The target is a DUF1018 domain-containing protein from Bacteroidota.

Target sequence: MNTAQITKVRTLLSKAGFDEKEKKVFVKQLTGGRTDSLKAMNYQETQEIIQQLEGMVGQAATPLKKPGDDMRNKILSRAHEMHWELLSGKVDMERVNNWCIRYSGKNKPLNQFTVDELPTLVTQFERAYQSFLNGI

Starting minibinder sequence: QKIQYIPKLSERKDGEESVRFFLFVGNKTYQAEMTADGEVYYSPELLESNLDLKEVKKDFAIAYRRFIELLQ

In silico complex, binder last:
Amino acid sequence: MNTAQITKVRTLLSKAGFDEKEKKVFVKQLTGGRTDSLKAMNYQETQEIIQQLEGMVGQAATPLKKPGDDMRNKILSRAHEMHWELLSGKVDMERVNNWCIRYSGKNKPLNQFTVDELPTLVTQFERAYQSFLNGI
Amino acid sequence: QKIQYIPKLSERKDGEESVRFFLFVGNKTYQAEMTADGEVYYSPELLESNLDLKEVKKDFAIAYRRFIELLQ
Repeated sequence: MNTAQITKVRTLLSKAGFDEKEKKVFVKQLTGGRTDSLKAMNYQETQEIIQQLEGMVGQAATPLKKPGDDMRNKILSRAHEMHWELLSGKVDMERVNNWCIRYSGKNKPLNQFTVDELPTLVTQFERAYQSFLNGI
Repeated sequence: QKIQYIPKLSERKDGEESVRFFLFVGNKTYQAEMTADGEVYYSPELLESNLDLKEVKKDFAIAYRRFIELLQ
């Protein structure tokens, strides 16, 4: 890796938020344990680290979710609309979880529902939401 | 063929420490994040992928421990 490439890679590392320890781990992993030094990287390793770092910088703000979170968030959104909220404005999770325990038929809180169980739970909660709307 | 897992220290919105993984599979890049309790969070692209998330989660657990050891 020449001096111009080192400058480019260090700029990308900084943009991606790598500190020096993390950089050494990354370089060591990419070189198969051979080196932790940018200067010691060969042509192919240099092209690879640049390509990977450019991909990382382009994706820095990607939101991450666990399986089923879209369905859980739909339930929480409906709870907000029914004013199941703490004084802080956050969802009253105790109330949501009590509903899941008492009325879902599964006797467990929202976060314990599996991806396979969540579609039915969403349908059940949507019915509760529709009943709330009709009671206005 | 083989998935490259590039780890980086990160944190959740609430400040909980985590490790973010960048996965390079051919020309595609995916992301995941793992907390110390073993909970894993996935990018939308990874959730919609053809990858076996059960196997990928096992790889994350191994990569997480290895990365933390290397940072010591």

All structures and binding effects described here were computed, not measured.

The first step made three substitutions in the binder's strands: Arg12Lys, Phe24Met and Glu33Tyr. In this variant, the predicted hold on the target was far weaker. Phe24 had rested against target Gln52 and Met56, Glu33 had lain against target Leu64, and Arg12 had only grazed that leucine. The variant could not be placed reliably on the target, so there were no new contacts to explain the drop. The starting design remained the incumbent, the best design so far.

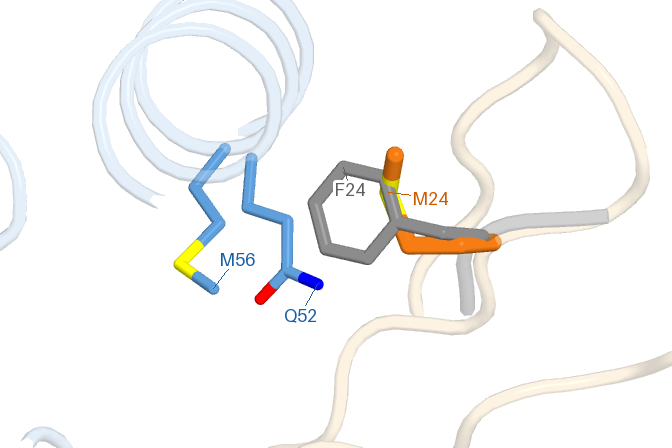
Binder Phe24Met beside target Gln52 and Met56, with the old side chain in gray, the new one in orange and target residues in blue. In every panel, a dashed line is a polar contact in that particular model; the description keeps to bonds found in a majority of the models.

Next came Lys8Arg, Phe22Tyr and Tyr41Phe. The predicted call was essentially no change in binding. On the first strand, Arg8 kept the lysine's hydrogen bond to the backbone of target Gly17, adding another to target Ala16 and a salt bridge with target Glu22. Tyr22 still met target Met56, and Phe41 still lay along target Leu64 and Lys65, now reaching Lys66 too. The extra contacts brought no net gain, and the incumbent stayed.

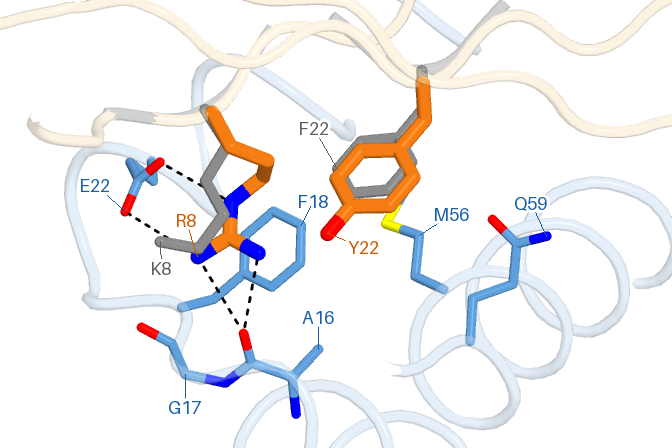
Binder Lys8Arg and Phe22Tyr with target Ala16, Gly17, Phe18, Glu22, Met56 and Gln59.

For the Leu9Phe, Phe22Leu and Phe24Asp variant, predicted affinity fell sharply relative to the incumbent. Leu9 had contacted target Glu22, and both second-strand phenylalanines had covered target Met56. No dependable complex emerged. Putting a carboxylate beside that methionine while shrinking the neighboring side chain was a plausible cause, though no single substitution could be blamed.

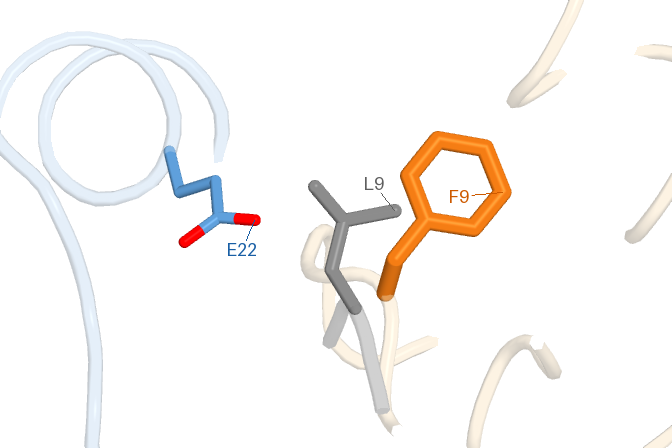
Binder Leu9Phe next to target Glu22.

In the Leu9Thr, Gln31Ala and Leu47Met variant, the binder's modelled hold was stronger. Thr9 kept the backbone hydrogen bond to target Glu22 and added a side-chain one, as suits a hydroxyl beside a carboxylate. Ala31, on the third strand, gave up a hydrogen bond to target Gln59, but binder Arg20 and Phe22 gained contacts with that residue, perhaps because alanine left more room. Met47 only brushed target Pro67, where leucine had sat more snugly. The credit could not be divided, and all three entered the new incumbent.

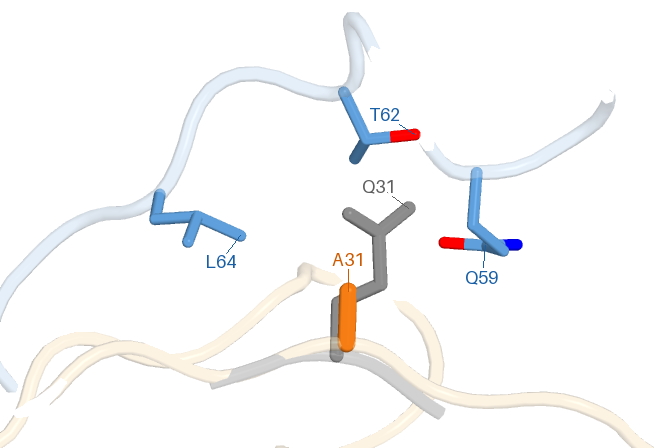
Binder Gln31Ala with target Gln59, Thr62 and Leu64.

The following step tried Thr29Gln, Tyr41Leu and Met47Phe. The prediction was reduced binding. Binder Gln29 added a hydrogen bond to the backbone of target Gly55, Phe47 settled against target Lys65 and Pro67, and Leu41 touched the same target loop residues as the tyrosine had. However, binder Arg20 lost its bond to the backbone of target Gln59. That loss, or the missing ring at binder position 41, may have outweighed the gains.

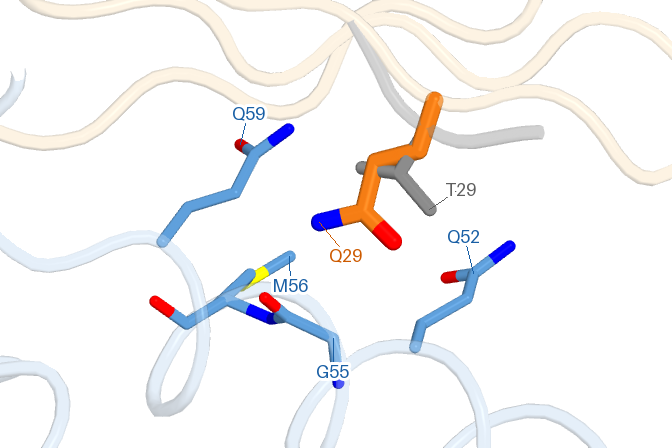
Binder Thr29Gln with target Gln52, Gly55, Met56 and Gln59.

With Phe22Leu, Tyr41Lys and Leu71Ala, computed affinity fell far below the incumbent's. Leu22 and Lys41 kept their predecessors' partners, although Lys41 put a positive charge beside target Lys65 and Lys66. In the second helix, Ala71 lost the leucine's contact with target Lys21. The binder's first strand also loosened, with Gln4, Tyr5 and Ile6 losing contacts to target Gln52, Gln29 and Phe26, respectively. The damage seemed to spread well beyond the substituted sites.

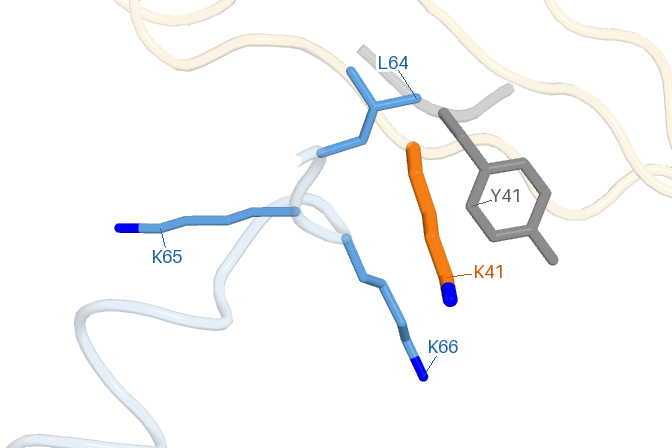
Binder Tyr41Lys alongside target Leu64, Lys65 and Lys66.

In the Arg20Lys, Glu33Arg and Glu45Asp variant, the predicted hold was weaker. From the second strand, Arg20 had hydrogen-bonded to the backbone of target Gln59 and Thr62 and leaned on target Leu64. Lys20 bonded only to the backbone of target Ala60. Arg33 scarcely reached target Leu64, while Asp45 gained a hydrogen bond to target Gln59. Arginine's broad guanidinium group can bridge several backbone carbonyls, so preserving only the charge was probably insufficient.

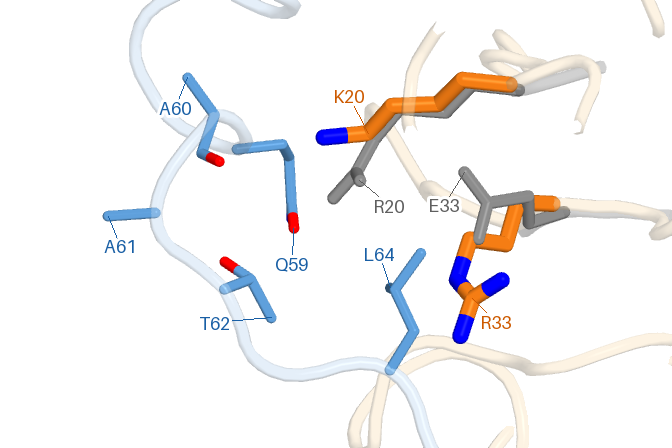
Binder Arg20Lys and Glu33Arg with target Gln59, Ala60, Ala61, Thr62 and Leu64.

Then came Phe22Tyr, Pro44Asp and Val56Ile, and the predicted call was enhanced binding. In the first helix, Pro44 had only skimmed target Thr62 and Pro63, whereas Asp44 formed a salt bridge with target Lys65. Tyr22 kept the ring against target Met56 and Gln59, and binder Arg20 gained a bond to the backbone of target Ala60. Binder Ile56, like the valine, made no lasting target contact. The salt bridge was a possible explanation, but it was not tested alone. This variant became the incumbent.

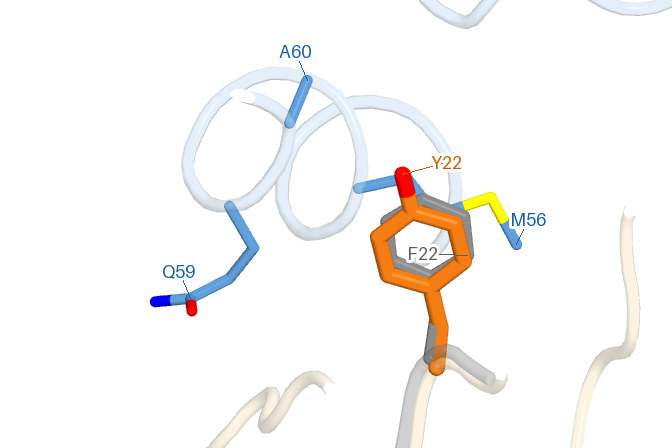
Binder Phe22Tyr with target Met56, Gln59 and Ala60.

For Tyr30Thr, Glu39Tyr and Ser43Val, expected affinity dropped steeply against the new incumbent. On the fourth strand, Glu39 had formed a salt bridge with target Lys66. Tyr39 lay against that lysine and target Asn111 but could not pair charges. Thr30 stayed peripheral, and Val43 moved against target Thr62 and Leu64. Although contacts appeared with target Lys90 and Met93, binder Tyr41 came away from target Leu64 and Lys65, suggesting a poorer fit along that loop.

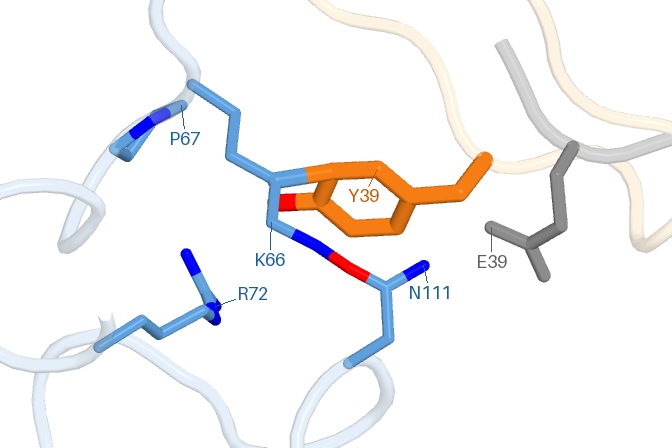
Binder Glu39Tyr with target Lys66, Pro67, Arg72 and Asn111.

In the Tyr42Trp, Asp44Glu and Leu70Ala variant, the modelled hold was about the same, so the incumbent stood. Trp42 preserved the backbone-to-backbone hydrogen bond with target Lys65 but lost contact with target Pro67. Ala70 still touched target Val25, and binder Leu71 gained contact with target Glu22. Glu44 did not reproduce the aspartate's salt bridge, so either that bridge was worth little or other changes made up for it.

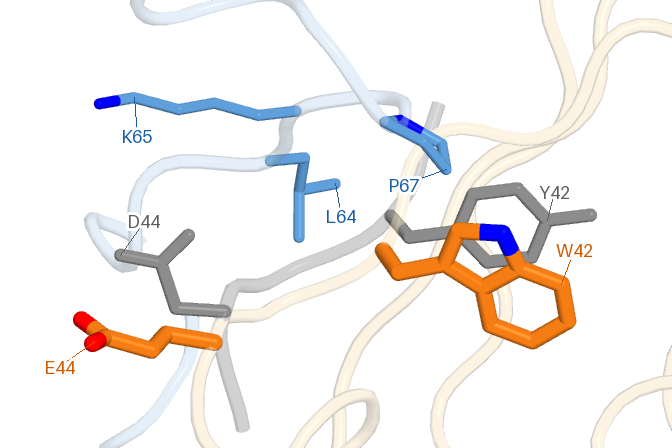
Binder Tyr42Trp and Asp44Glu with target Leu64, Lys65 and Pro67.

Another step combined Lys8Arg, Arg20Gln and Glu33Leu. The computed result was reduced binding. Arg8 again paired with target Glu22, and Leu33 maintained contact with target Leu64. Gln20 traded the arginine's bonds to the backbone of target Gln59, Ala60 and Thr62 for a bond to that of Leu64. Binder Glu39 and Tyr41 also lost contacts along the target loop. Since Lys8Arg had appeared in a neutral variant, losing Arg20 seemed the likelier cause, though Glu33Leu could not be cleared.

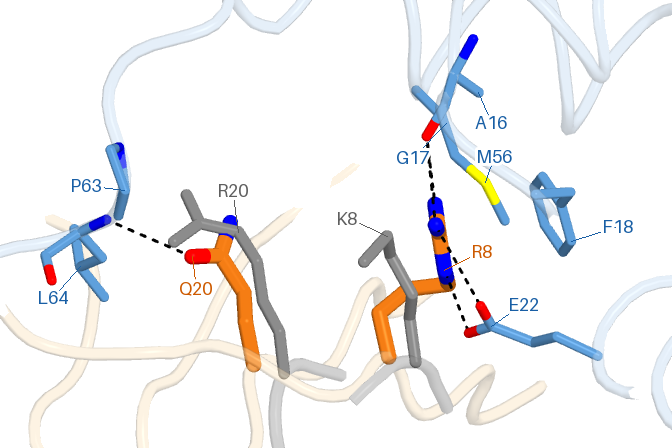
Binder Lys8Arg and Arg20Gln near target Ala16, Phe18, Glu22 and Leu64, with the old binder laid onto the new pose.

For the Lys8Asp, Arg20Ala and Tyr41Leu variant, predicted affinity fell a long way. The original side chains had engaged target Gly17 and Phe18 and the stretch from Gln59 to Lys66. With no trustworthy pose for the variant, the explanation rested on chemistry: alanine could not replace arginine's hydrogen bonds, and Asp8 may have been repelled by target Glu22.

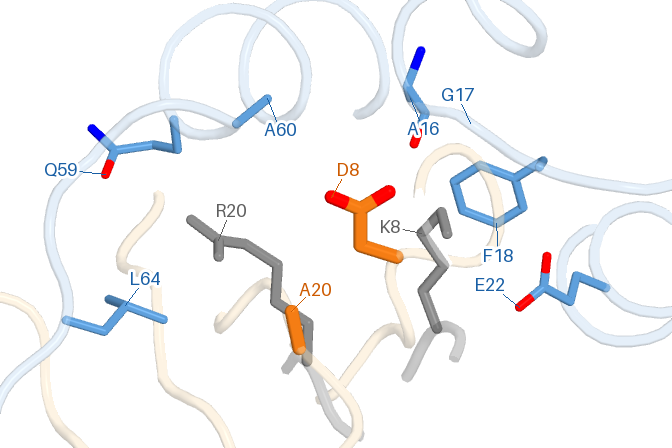
Binder Lys8Asp and Arg20Ala laid onto the earlier design's pose, near target Gly17, Phe18, Glu22, Gln59, Ala60 and Leu64.

In the Arg12Met, Arg20Thr and Phe24Gln variant, the binder's hold was predicted to be weaker. Arg12 had bonded to the backbone of target Leu64, and Arg20 to the backbone just before it. Neither replacement kept a steady contact. Gln24 still met target Gln52 but no longer covered target Met56, and binder Lys8 lost its bond to target Gly17. Each substitution removed an interaction, so any of them could have contributed.

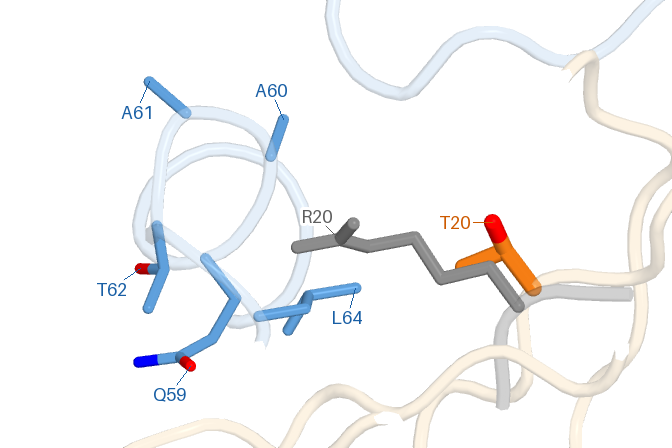
Binder Arg20Thr with target Gln59, Ala60, Ala61, Thr62 and Leu64.

Lys8Phe, Phe67Leu and Gln72Tyr came next. The predicted call was greatly reduced binding. Phe8 spread over target Ala16, Gly17, Phe18 and Glu22, but its ring could not donate the lysine's hydrogen bond. In the second helix, Leu67 lost the phenylalanine's contact with target Val25, while terminal Tyr72 found no stable partner. The lost hydrogen bond and the lost hydrophobic contact were both reasonable suspects.

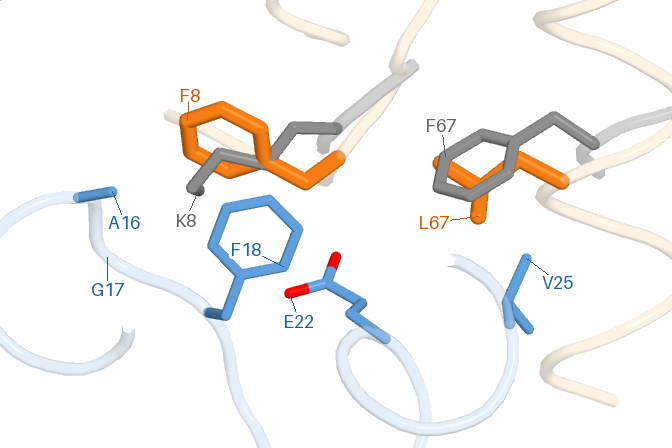
Binder Lys8Phe and Phe67Leu with target Ala16, Gly17, Phe18, Glu22 and Val25.

With Tyr22Asn, Glu39Lys and Tyr41Ser, computed affinity sank far below the incumbent's. Tyr22 had covered target Met56 and Gln59, Tyr41 had lined target Leu64 through Lys66, and Glu39 had paired with target Lys66. No convincing bound arrangement was found. Replacing both rings with small polar groups while reversing a complementary charge probably removed too much support at once.

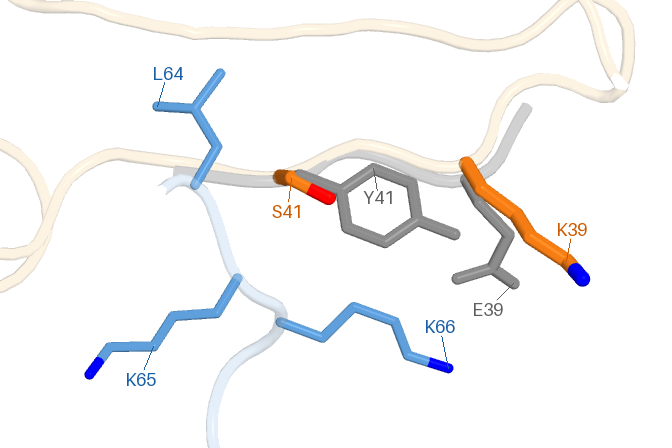
Binder Tyr41Ser and Glu39Lys laid onto the earlier design's pose, beside target Leu64, Lys65 and Lys66.

In the Ile6Phe, Ala32Leu and Val40Ala variant, the predicted hold was roughly unchanged. On the first strand, Ile6 had touched target Phe26 and Met56, whereas Phe6 nestled among target Phe18, Val25 and Phe26. Binder Lys8 gained a salt bridge with target Glu22, but binder Thr9 lost its hydrogen bonds to that residue, so gains and losses may have cancelled. Leu32 and Ala40 remained at the fringe of the interface, and the incumbent was kept.

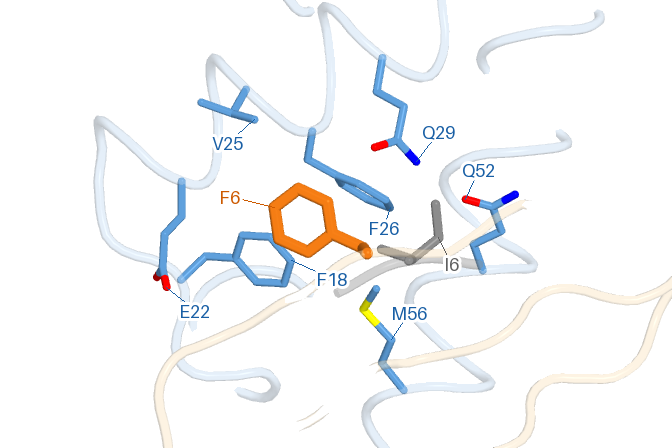
Binder Ile6Phe with target Phe18, Glu22, Val25, Phe26, Gln29, Gln52 and Met56.

The best design overall came from the eighth step and carried Leu9Thr, Phe22Tyr, Gln31Ala, Pro44Asp, Leu47Met and Val56Ile. It was predicted to bind far better than the starting design, with a confidently modelled interface.

Final sequence: QKIQYIPKTSERKDGEESVRFYLFVGNKTYAAEMTADGEVYYSDELMESNLDLKEIKKDFAIAYRRFIELLQ

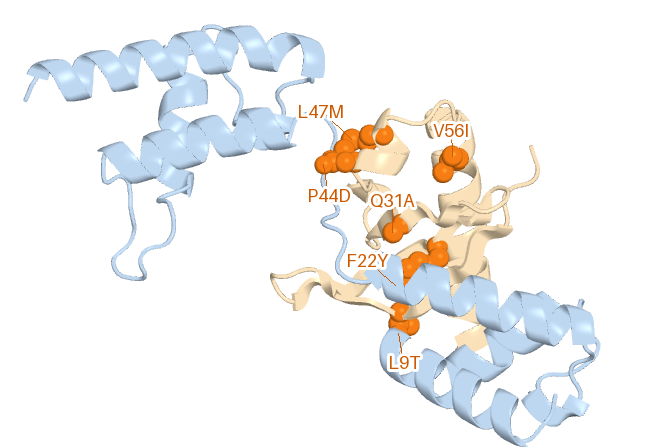
The whole final complex, with the target in pale blue, the binder in pale orange and side chains that differ from the start as orange spheres.

Against the target's helices, the predictions favored hydrophobic cover: aromatic rings at binder positions 22 and 24 over target Met56, isoleucine or phenylalanine at 6 beside target Phe26, and binder Phe67 and Leu71 against target Val25 and Lys21. Nearby, they favored hydrogen-bond donors, with lysine or arginine at binder position 8 for the backbone around target Gly17, and threonine at 9 for target Glu22.

Along target Gln59 to Pro67, they favored arginine at binder position 20 to bond with the backbone, a small residue at 31, an aromatic ring at 41 and backbone pairing at 42. Acidic residues suited target Lys66 and Lys65, with better support for binder Glu39 than for Asp44.

Because the substitutions came in groups, these preferences remained inferences. On that evidence, the changes to avoid in the binder were replacing Arg20, removing the rings at 22, 24 or 41, and losing the positive charge at 8 or the negative charge at 39. Every variant that did one of these was predicted to bind worse, even when it gained contacts elsewhere.